Interviewer: The target is a PIN domain-containing protein from Spirochaetaceae: MKHNQQLEQMWLLSIGCYVPDGTVRGAVEVKNYDAKRKKNSYISGINFWEIALKYSLGTLEFNGLNPEQISEVSMEAGYHVAELDYKVFASYYKLPKKENHKDPFDRMLIWQAIQNDYTLITKDEKIEQYVPDGLKVIVGT

The starting design is an 81-residue minibinder: QNEPSESEETERLEDLLEKLFDKVSLLIAEEIAKGSSPDEIVKKVEKLFDNTMKSNDLSEKQKKPLRMMRDFMVSQIRKNQ

Predicted starting complex, target first:
């Protein structure tokens, strides 16, 4: 399953996937989580912006895949795209600042999840500090 | 001479992007409230991105992703008129 390994690498880079209806069927062992969620899981347009940035800086490698090809592999694996819309950009300034978390892609992703009532899936436990702001989050290991 | 590491370059750019996203968000919200047309909003967003790239001593490698984000934002503003 060569495509699943590539998607797993995206998750290791703290790139989140959404469950659009907020439904999470409890924590399962991390290794099996992706298989159960692919049909109902989303990758945000913000994920692809971060991928594009890191690729252009040379800090991301997917065995020669460019960001467009990574997008194609994600669709083939059954992920949907959570389209980033104008309203998320226009209201982003309302997300409270955190002193120990400043990553602009994570913050925009968090805001998109709050605005659309998505559950954010991440390996970054610092993101849990946004739960009081309305975030639904699952931290994987 | 001490050149920034890749980690320091990434951190500086992320800092810049956080501030830029905040400014772009507020700019768009203000222009919508004023009743500005999509074209008027686009012009101001483009200027904000372009000025940011000019005034922060960025390499072309660093500017390329900012241009991509600018162009994406412009397309979203025009799509959602």
């Amino acid at each position: 399953m060569k495509h699943n390994q590539q998607l797993e690498q995206m998750w290791l880079l703290s790139i989140g996937c959404y469950v659009p209806d907020g439904t999470v069927r409890g924590a399962v062992e991390v290794k099996n989580y992706d298989a159960k969620r692919k049909k109902n899981s989303y990758i945000s347009g913000i994920n692809f912006w971060e991928i594009a940035l890191k690729y252009s800086l040379g800090t991301l490698e997917f065995n020669g895949l460019n960001p467009e090809q990574i997008s194609e592999v994600s669709m083939e694996a059954g992920y949907h795209v959570a389209e980033l819309d104008y309203k998320v950009f226009a209201s982003y300034y309302k997300l409270p600042k955190k002193e120990n978390h400043k990553d602009p892609f994570d913050r925009m992703l968090i805001w998109q999840a709050i605005q659309n009532d998505y559950t954010l899936i991440t390996k970054d436990e610092k993101i849990e500090q946004y739960v009081p702001d309305g975030l639904k989050v699952i931290v994987g290991t | 001479q001490n050149e920034p590491s890749e980690s320091e370059e990434t951190e500086r750019l992320e800092d810049l992007l956080e501030k830029l996203f905040d400014k772009v968000s507020l700019l768009i919200a203000e222009e919508i409230a004023k009743g500005s047309s999509p074209d008027e909003i686009v012009k101001k967003v483009e200027k904000l991105f372009d000025n940011t790239m000019k005034s922060n001593d960025l390499s072309e490698k660093q500017k390329k992703p900012l241009r991509m984000m600018r162009d994406f934002m412009v397309s979203q503003i025009r799509k959602n008129q």

Where do they meet?

Designer: The binder's first and third helices cover a largely hydrophobic target surface including Trp49, Leu53, Tyr86, Phe89, Tyr93, Pro104 and Phe105. Nothing here has been made or assayed; all structures and binding effects are predictions. Each mutant is compared with the parent sequence, the best design so far.

Interviewer: Is a gain, a loss or no change predicted from T10E/N51D?

Designer: A gain, so both substitutions enter the parent sequence. In the first helix, Thr10 only grazes target Leu57. The longer, acidic Glu10 rests against it, forms a salt bridge with target Lys54 and hydrogen-bonds to target Thr59. Binder position 51 makes no lasting contact either way, so Glu10 is the likelier cause.

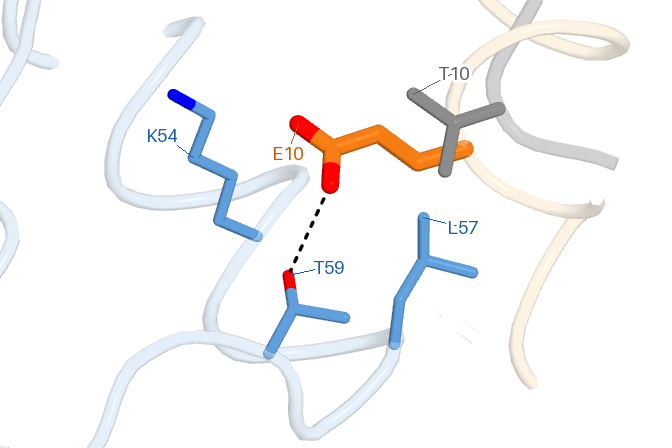
T10E with target Lys54, Leu57 and Thr59; the old side chain is gray, the new orange and the target's residues blue. Each close-up shows one of several predicted models, with close polar atoms joined by dashes; the discussion ignores those that don't recur across predictions.

Interviewer: What affinity change is expected for E18I/F21M?

Designer: A decrease. Ile18 keeps Glu18's contacts with target Lys102 and Pro104. Phe21 sits among target Trp49, Tyr92, Pro104 and Met108, whereas Met21 retains only Met108 and adds Phe89. A flexible chain may fill that hollow less well than a ring.

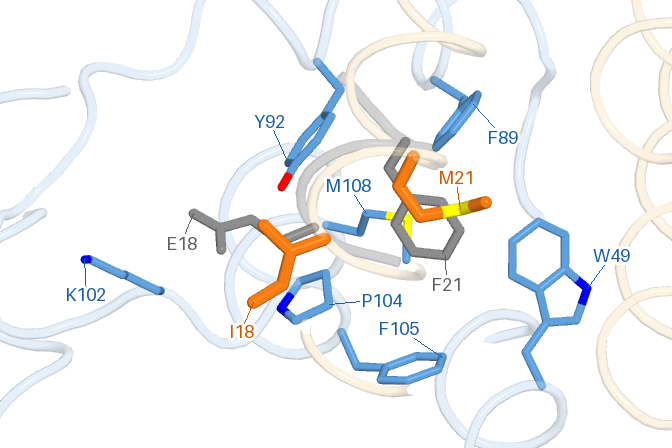
E18I/F21M with target Trp49, Tyr92, Lys102, Pro104 and Met108.

Interviewer: What would you expect F21M/L26A to do to binding?

Designer: Probably weaken it greatly. Met21 again misses target Trp49 and Pro104, and the small Ala26 hardly reaches target Tyr93, which Leu26 lies against. Either loss could contribute.

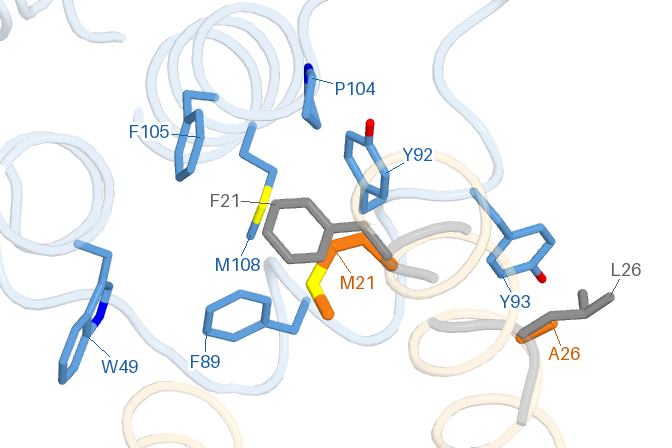
F21M/L26A with target Trp49, Tyr92, Tyr93, Pro104 and Met108.

Interviewer: Is F21K/M73Q predicted to bind more strongly or more weakly?

Designer: Far more weakly. The mutant cannot be placed reliably, so its contacts are unknown. Burying a charge in Phe21's hydrophobic site would plausibly be costly, but Met73, which meets target Trp49 and Phe89 from the third helix, changes too.

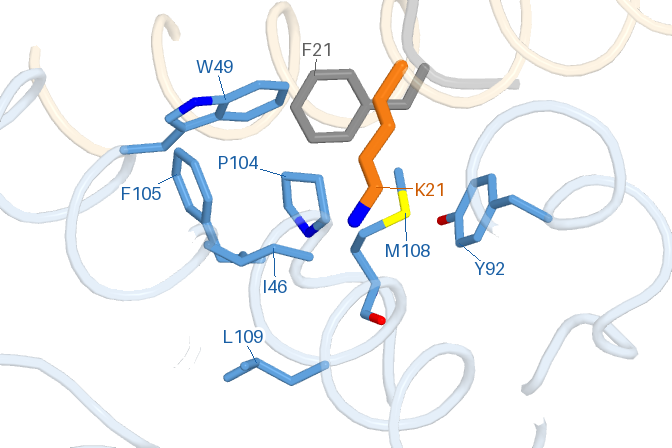
F21K laid onto the parent's pose, with target Trp49, Tyr92, Pro104 and Met108.

Interviewer: Would L17M/D22S disrupt binding?

Designer: Yes, severely, in the prediction. Met17 keeps Leu17's contacts with target Pro104 and Phe105, but neutral Ser22 gives up Asp22's salt bridge to target Lys97. Binder Glu10 also loses its polar contacts, so the damage may be shared.

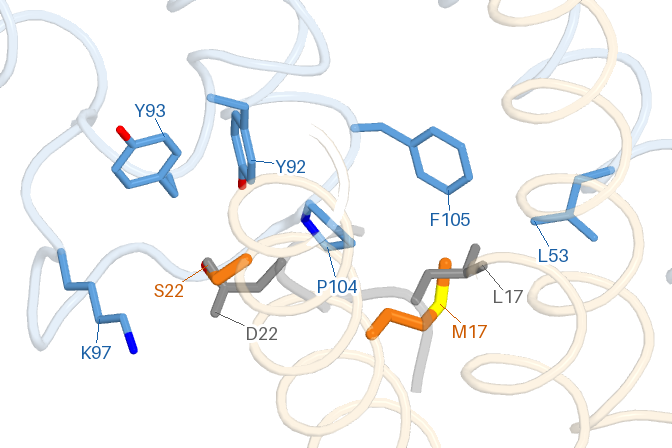
L17M/D22S with target Lys97, Pro104 and Phe105.

Interviewer: Gain, loss or no change from E9D/L13R?

Designer: A large predicted loss. Binder position 9 stays clear of the target. Leu13 nestles against target Leu53 and Leu57, while Arg13 merely brushes Leu57, and Glu10's salt bridge disappears. A charged side chain seems ill suited to those leucines.

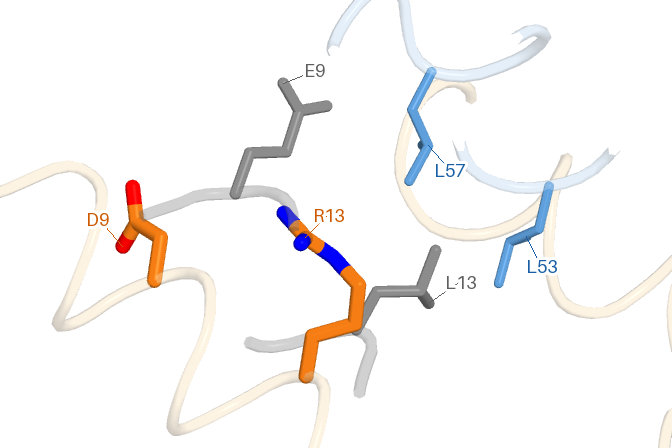
E9D/L13R with target Leu53 and Leu57.

Interviewer: How is affinity expected to change with E14D/I41L?

Designer: It falls sharply. Glu14 lies near acidic target Glu50 and Asp103 but also leans on Pro104. The shorter Asp14 nearly loses that contact, and Glu10's salt bridge goes too. In the second helix, Leu41 drops Ile41's faint touch on target Tyr86. Reach at position 14 may matter more than repulsion.

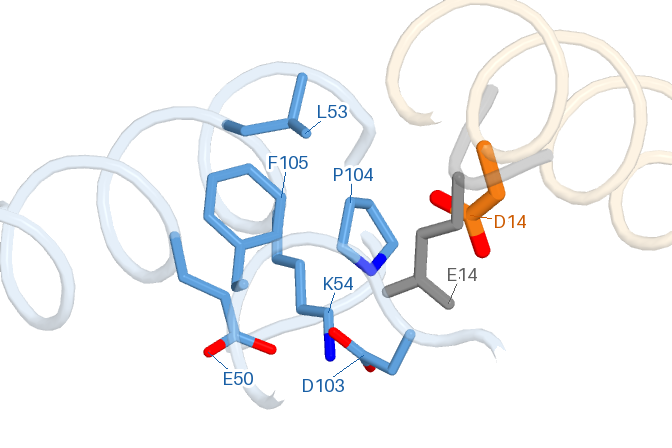
E14D with target Glu50, Asp103 and Pro104.

Interviewer: What might I32K/M73N do to binding strength?

Designer: Probably reduce it a great deal. Lys32 still meets target Tyr86, as Ile32 does, but brings a charge. Asn73 keeps target Phe89 and loses Trp49, as does binder Phe21. The substitutions' effects can't be separated.

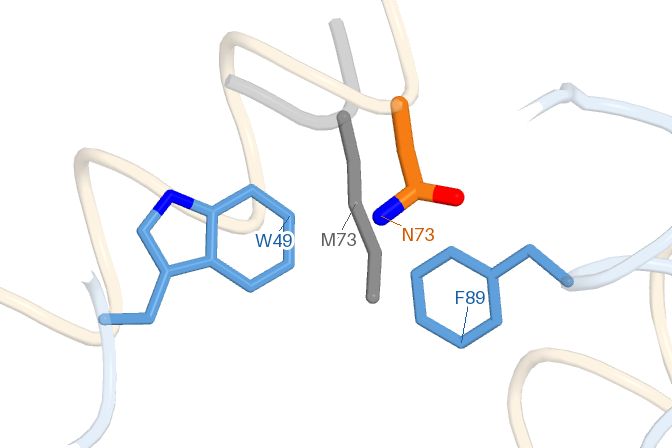
M73N with target Trp49 and Phe89.

Interviewer: Does L26Q/M73E make a stronger binder or a weaker one?

Designer: Neither; it is predicted to bind about equally, and the parent sequence stays. Gln26 preserves the contact with target Tyr93, and Glu73 keeps Phe89 while losing Trp49. Both positions apparently accept some polar side chains, so losing that Trp49 contact alone seems unlikely to explain the previous result.

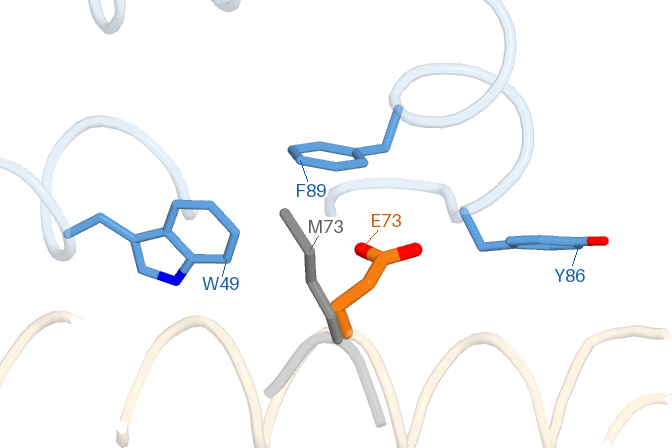
M73E with target Trp49, Tyr86 and Phe89.

Interviewer: Would E9Q/L17T disturb binding?

Designer: Yes, the modelled binding is much weaker. Gln9, like Glu9, stays off the target. The smaller Thr17 holds target Pro104 but loses Phe105, suggesting that leucine's hydrophobic bulk matters.

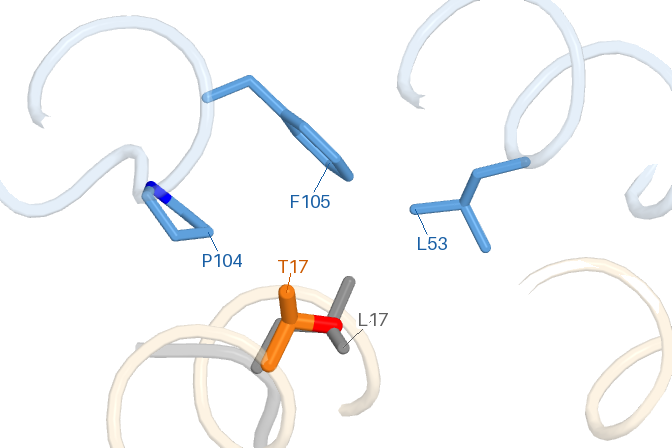
L17T with target Leu53, Pro104 and Phe105.

Interviewer: Is L17Q/P65G a predicted gain, a loss or no change?

Designer: A loss. Polar Gln17 only skims target Pro104 and Phe105. In the third helix, Gly65 lacks the ring that Pro65 sets against target Leu53 and Ser56. Both substitutions thin the nonpolar contact.

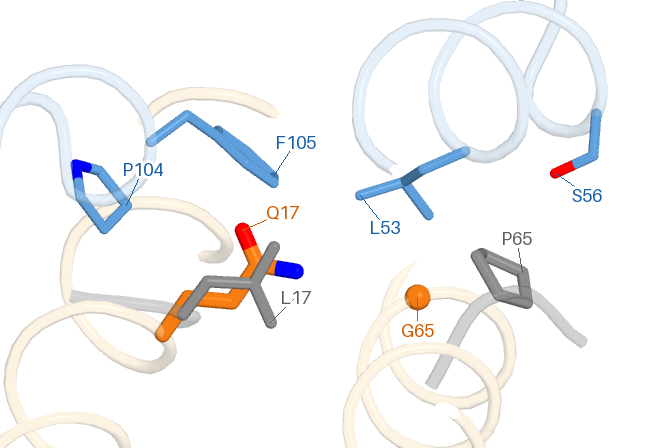
L17Q/P65G with target Leu53, Ser56, Pro104 and Phe105.

Interviewer: What is the expected affinity change for P38H/Q76S?

Designer: An increase, and both are carried forward. Gln76, in the third helix, scarcely contacts target Leu84 and Tyr86, while Ser76 hydrogen-bonds to their backbone; its short hydroxyl seems to fit there. His38, in the second helix, comes just within reach of Tyr86, unlike Pro38, and may also help.

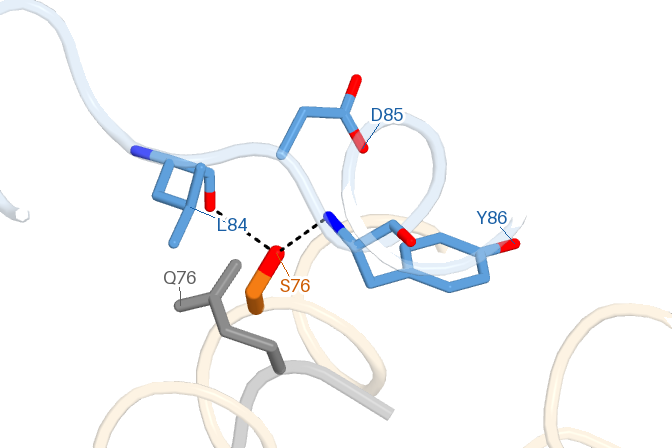
Q76S with target Leu84, Asp85 and Tyr86.

Interviewer: What would you expect from I28L/A29F?

Designer: Probably no real change in binding, so neither is kept. Leu28 adds target Phe89 to Ile28's contacts with Tyr86 and Ala90, and Phe29 meets target Tyr93 just as Ala29 does. The extra bulk brings no evident benefit.

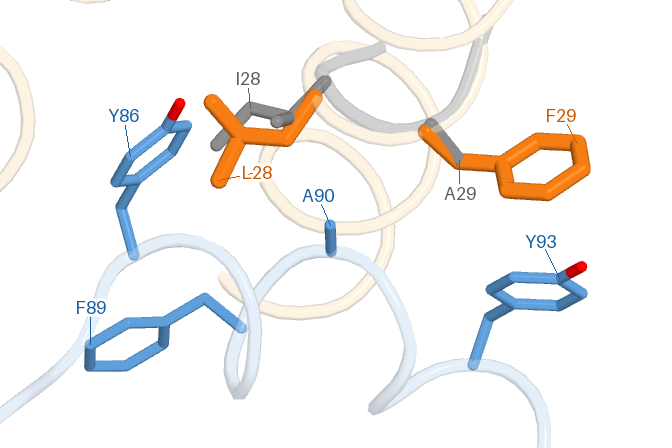
I28L/A29F with target Tyr86, Phe89, Ala90 and Tyr93.

Interviewer: Stronger or weaker with L26F/I77Y?

Designer: Weaker, by prediction. Phe26 loses Leu26's contact with target Tyr93. Tyr77 takes over Ile77's contact with target Tyr86, but binder Ile28 loses its own. The rings may fit these spots awkwardly.

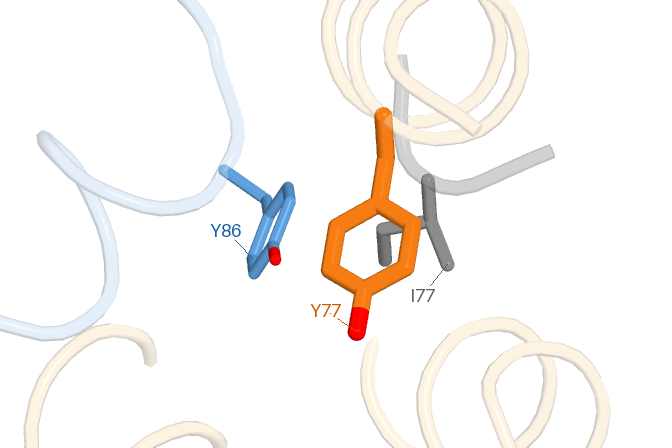
I77Y with target Tyr86.

Interviewer: Would E18Q/F72A disrupt binding?

Designer: No, it is predicted to enhance binding, and both join the parent sequence. Gln18 touches target Lys102 more lightly than Glu18 does. Ala72 keeps target Trp49 but gives up Phe72's contact with Leu84. These reduced contacts don't explain the gain.

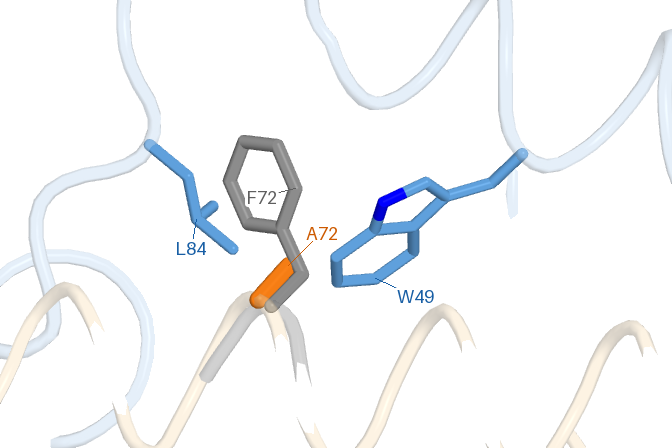
F72A with target Trp49 and Leu84.

Interviewer: Gain, loss or no change from L17T/S25A?

Designer: A large computed loss. Ser25 hydrogen-bonds to the backbone of target Phe89, Ala90, Tyr92 and Tyr93. Ala25, lacking the hydroxyl, just rests against Phe89 and Ala90. Thr17 keeps both Pro104 and Phe105 this time, but it featured in an earlier large loss, so Ala25 can't take all the blame.

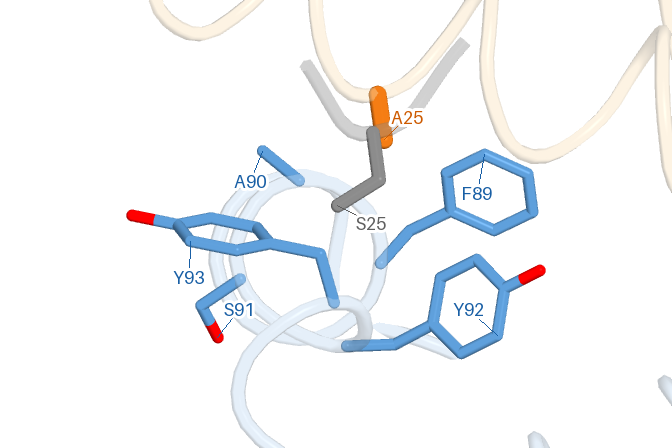
S25A with target Phe89, Ala90, Ser91, Tyr92 and Tyr93.

Interviewer: Which design is best overall?

Designer: The one carrying T10E/E18Q/P38H/N51D/F72A/Q76S, predicted to bind far better than the start, with a confidently modelled interface: QNEPSESEEEERLEDLLQKLFDKVSLLIAEEIAKGSSHDEIVKKVEKLFDDTMKSNDLSEKQKKPLRMMRDAMVSSIRKNQ

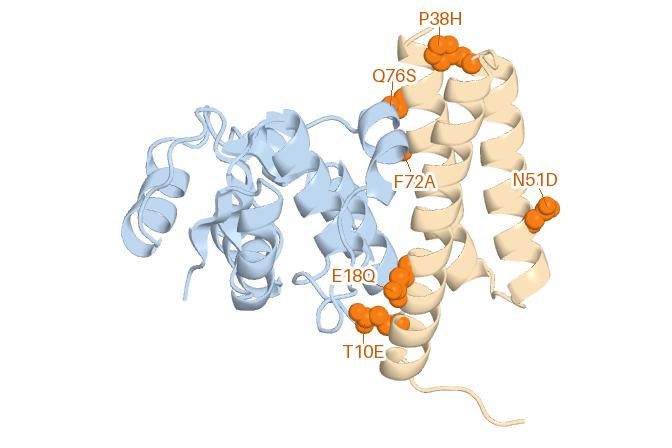
The final complex, with the target pale blue, the binder pale orange and the side chains that differ from the start as orange spheres.

Interviewer: What does this target want from a binder?

Designer: Substitutions came in pairs, so individual roles are inferred. The predictions favor a hydrophobic strip along the binder's first helix: Leu13 against target Leu53, Leu17 against Pro104 and Phe105, and an aromatic ring at 21 among Trp49, Pro104 and Met108. The binder's Pro65, Met68 and Met69 continue that cover, while its Ile28 and Ile77 meet target Tyr86.

They also favor well-placed polar groups: binder Glu10 and Asp22 opposite target Lys54 and Lys97, serines at 25 and 76 bonding to target backbone, and His38, which hydrogen-bonds to target Tyr86 in the final model. Alanine suffices at binder position 72, and 26 and 73 tolerate glutamine and glutamate, respectively.

They disfavor positive charge at binder positions 13, 21 and perhaps 32, shortening Glu14, replacing Leu17 or Phe21, removing Asp22's charge or Ser25's hydroxyl, and adding rings at 26 and 77 together.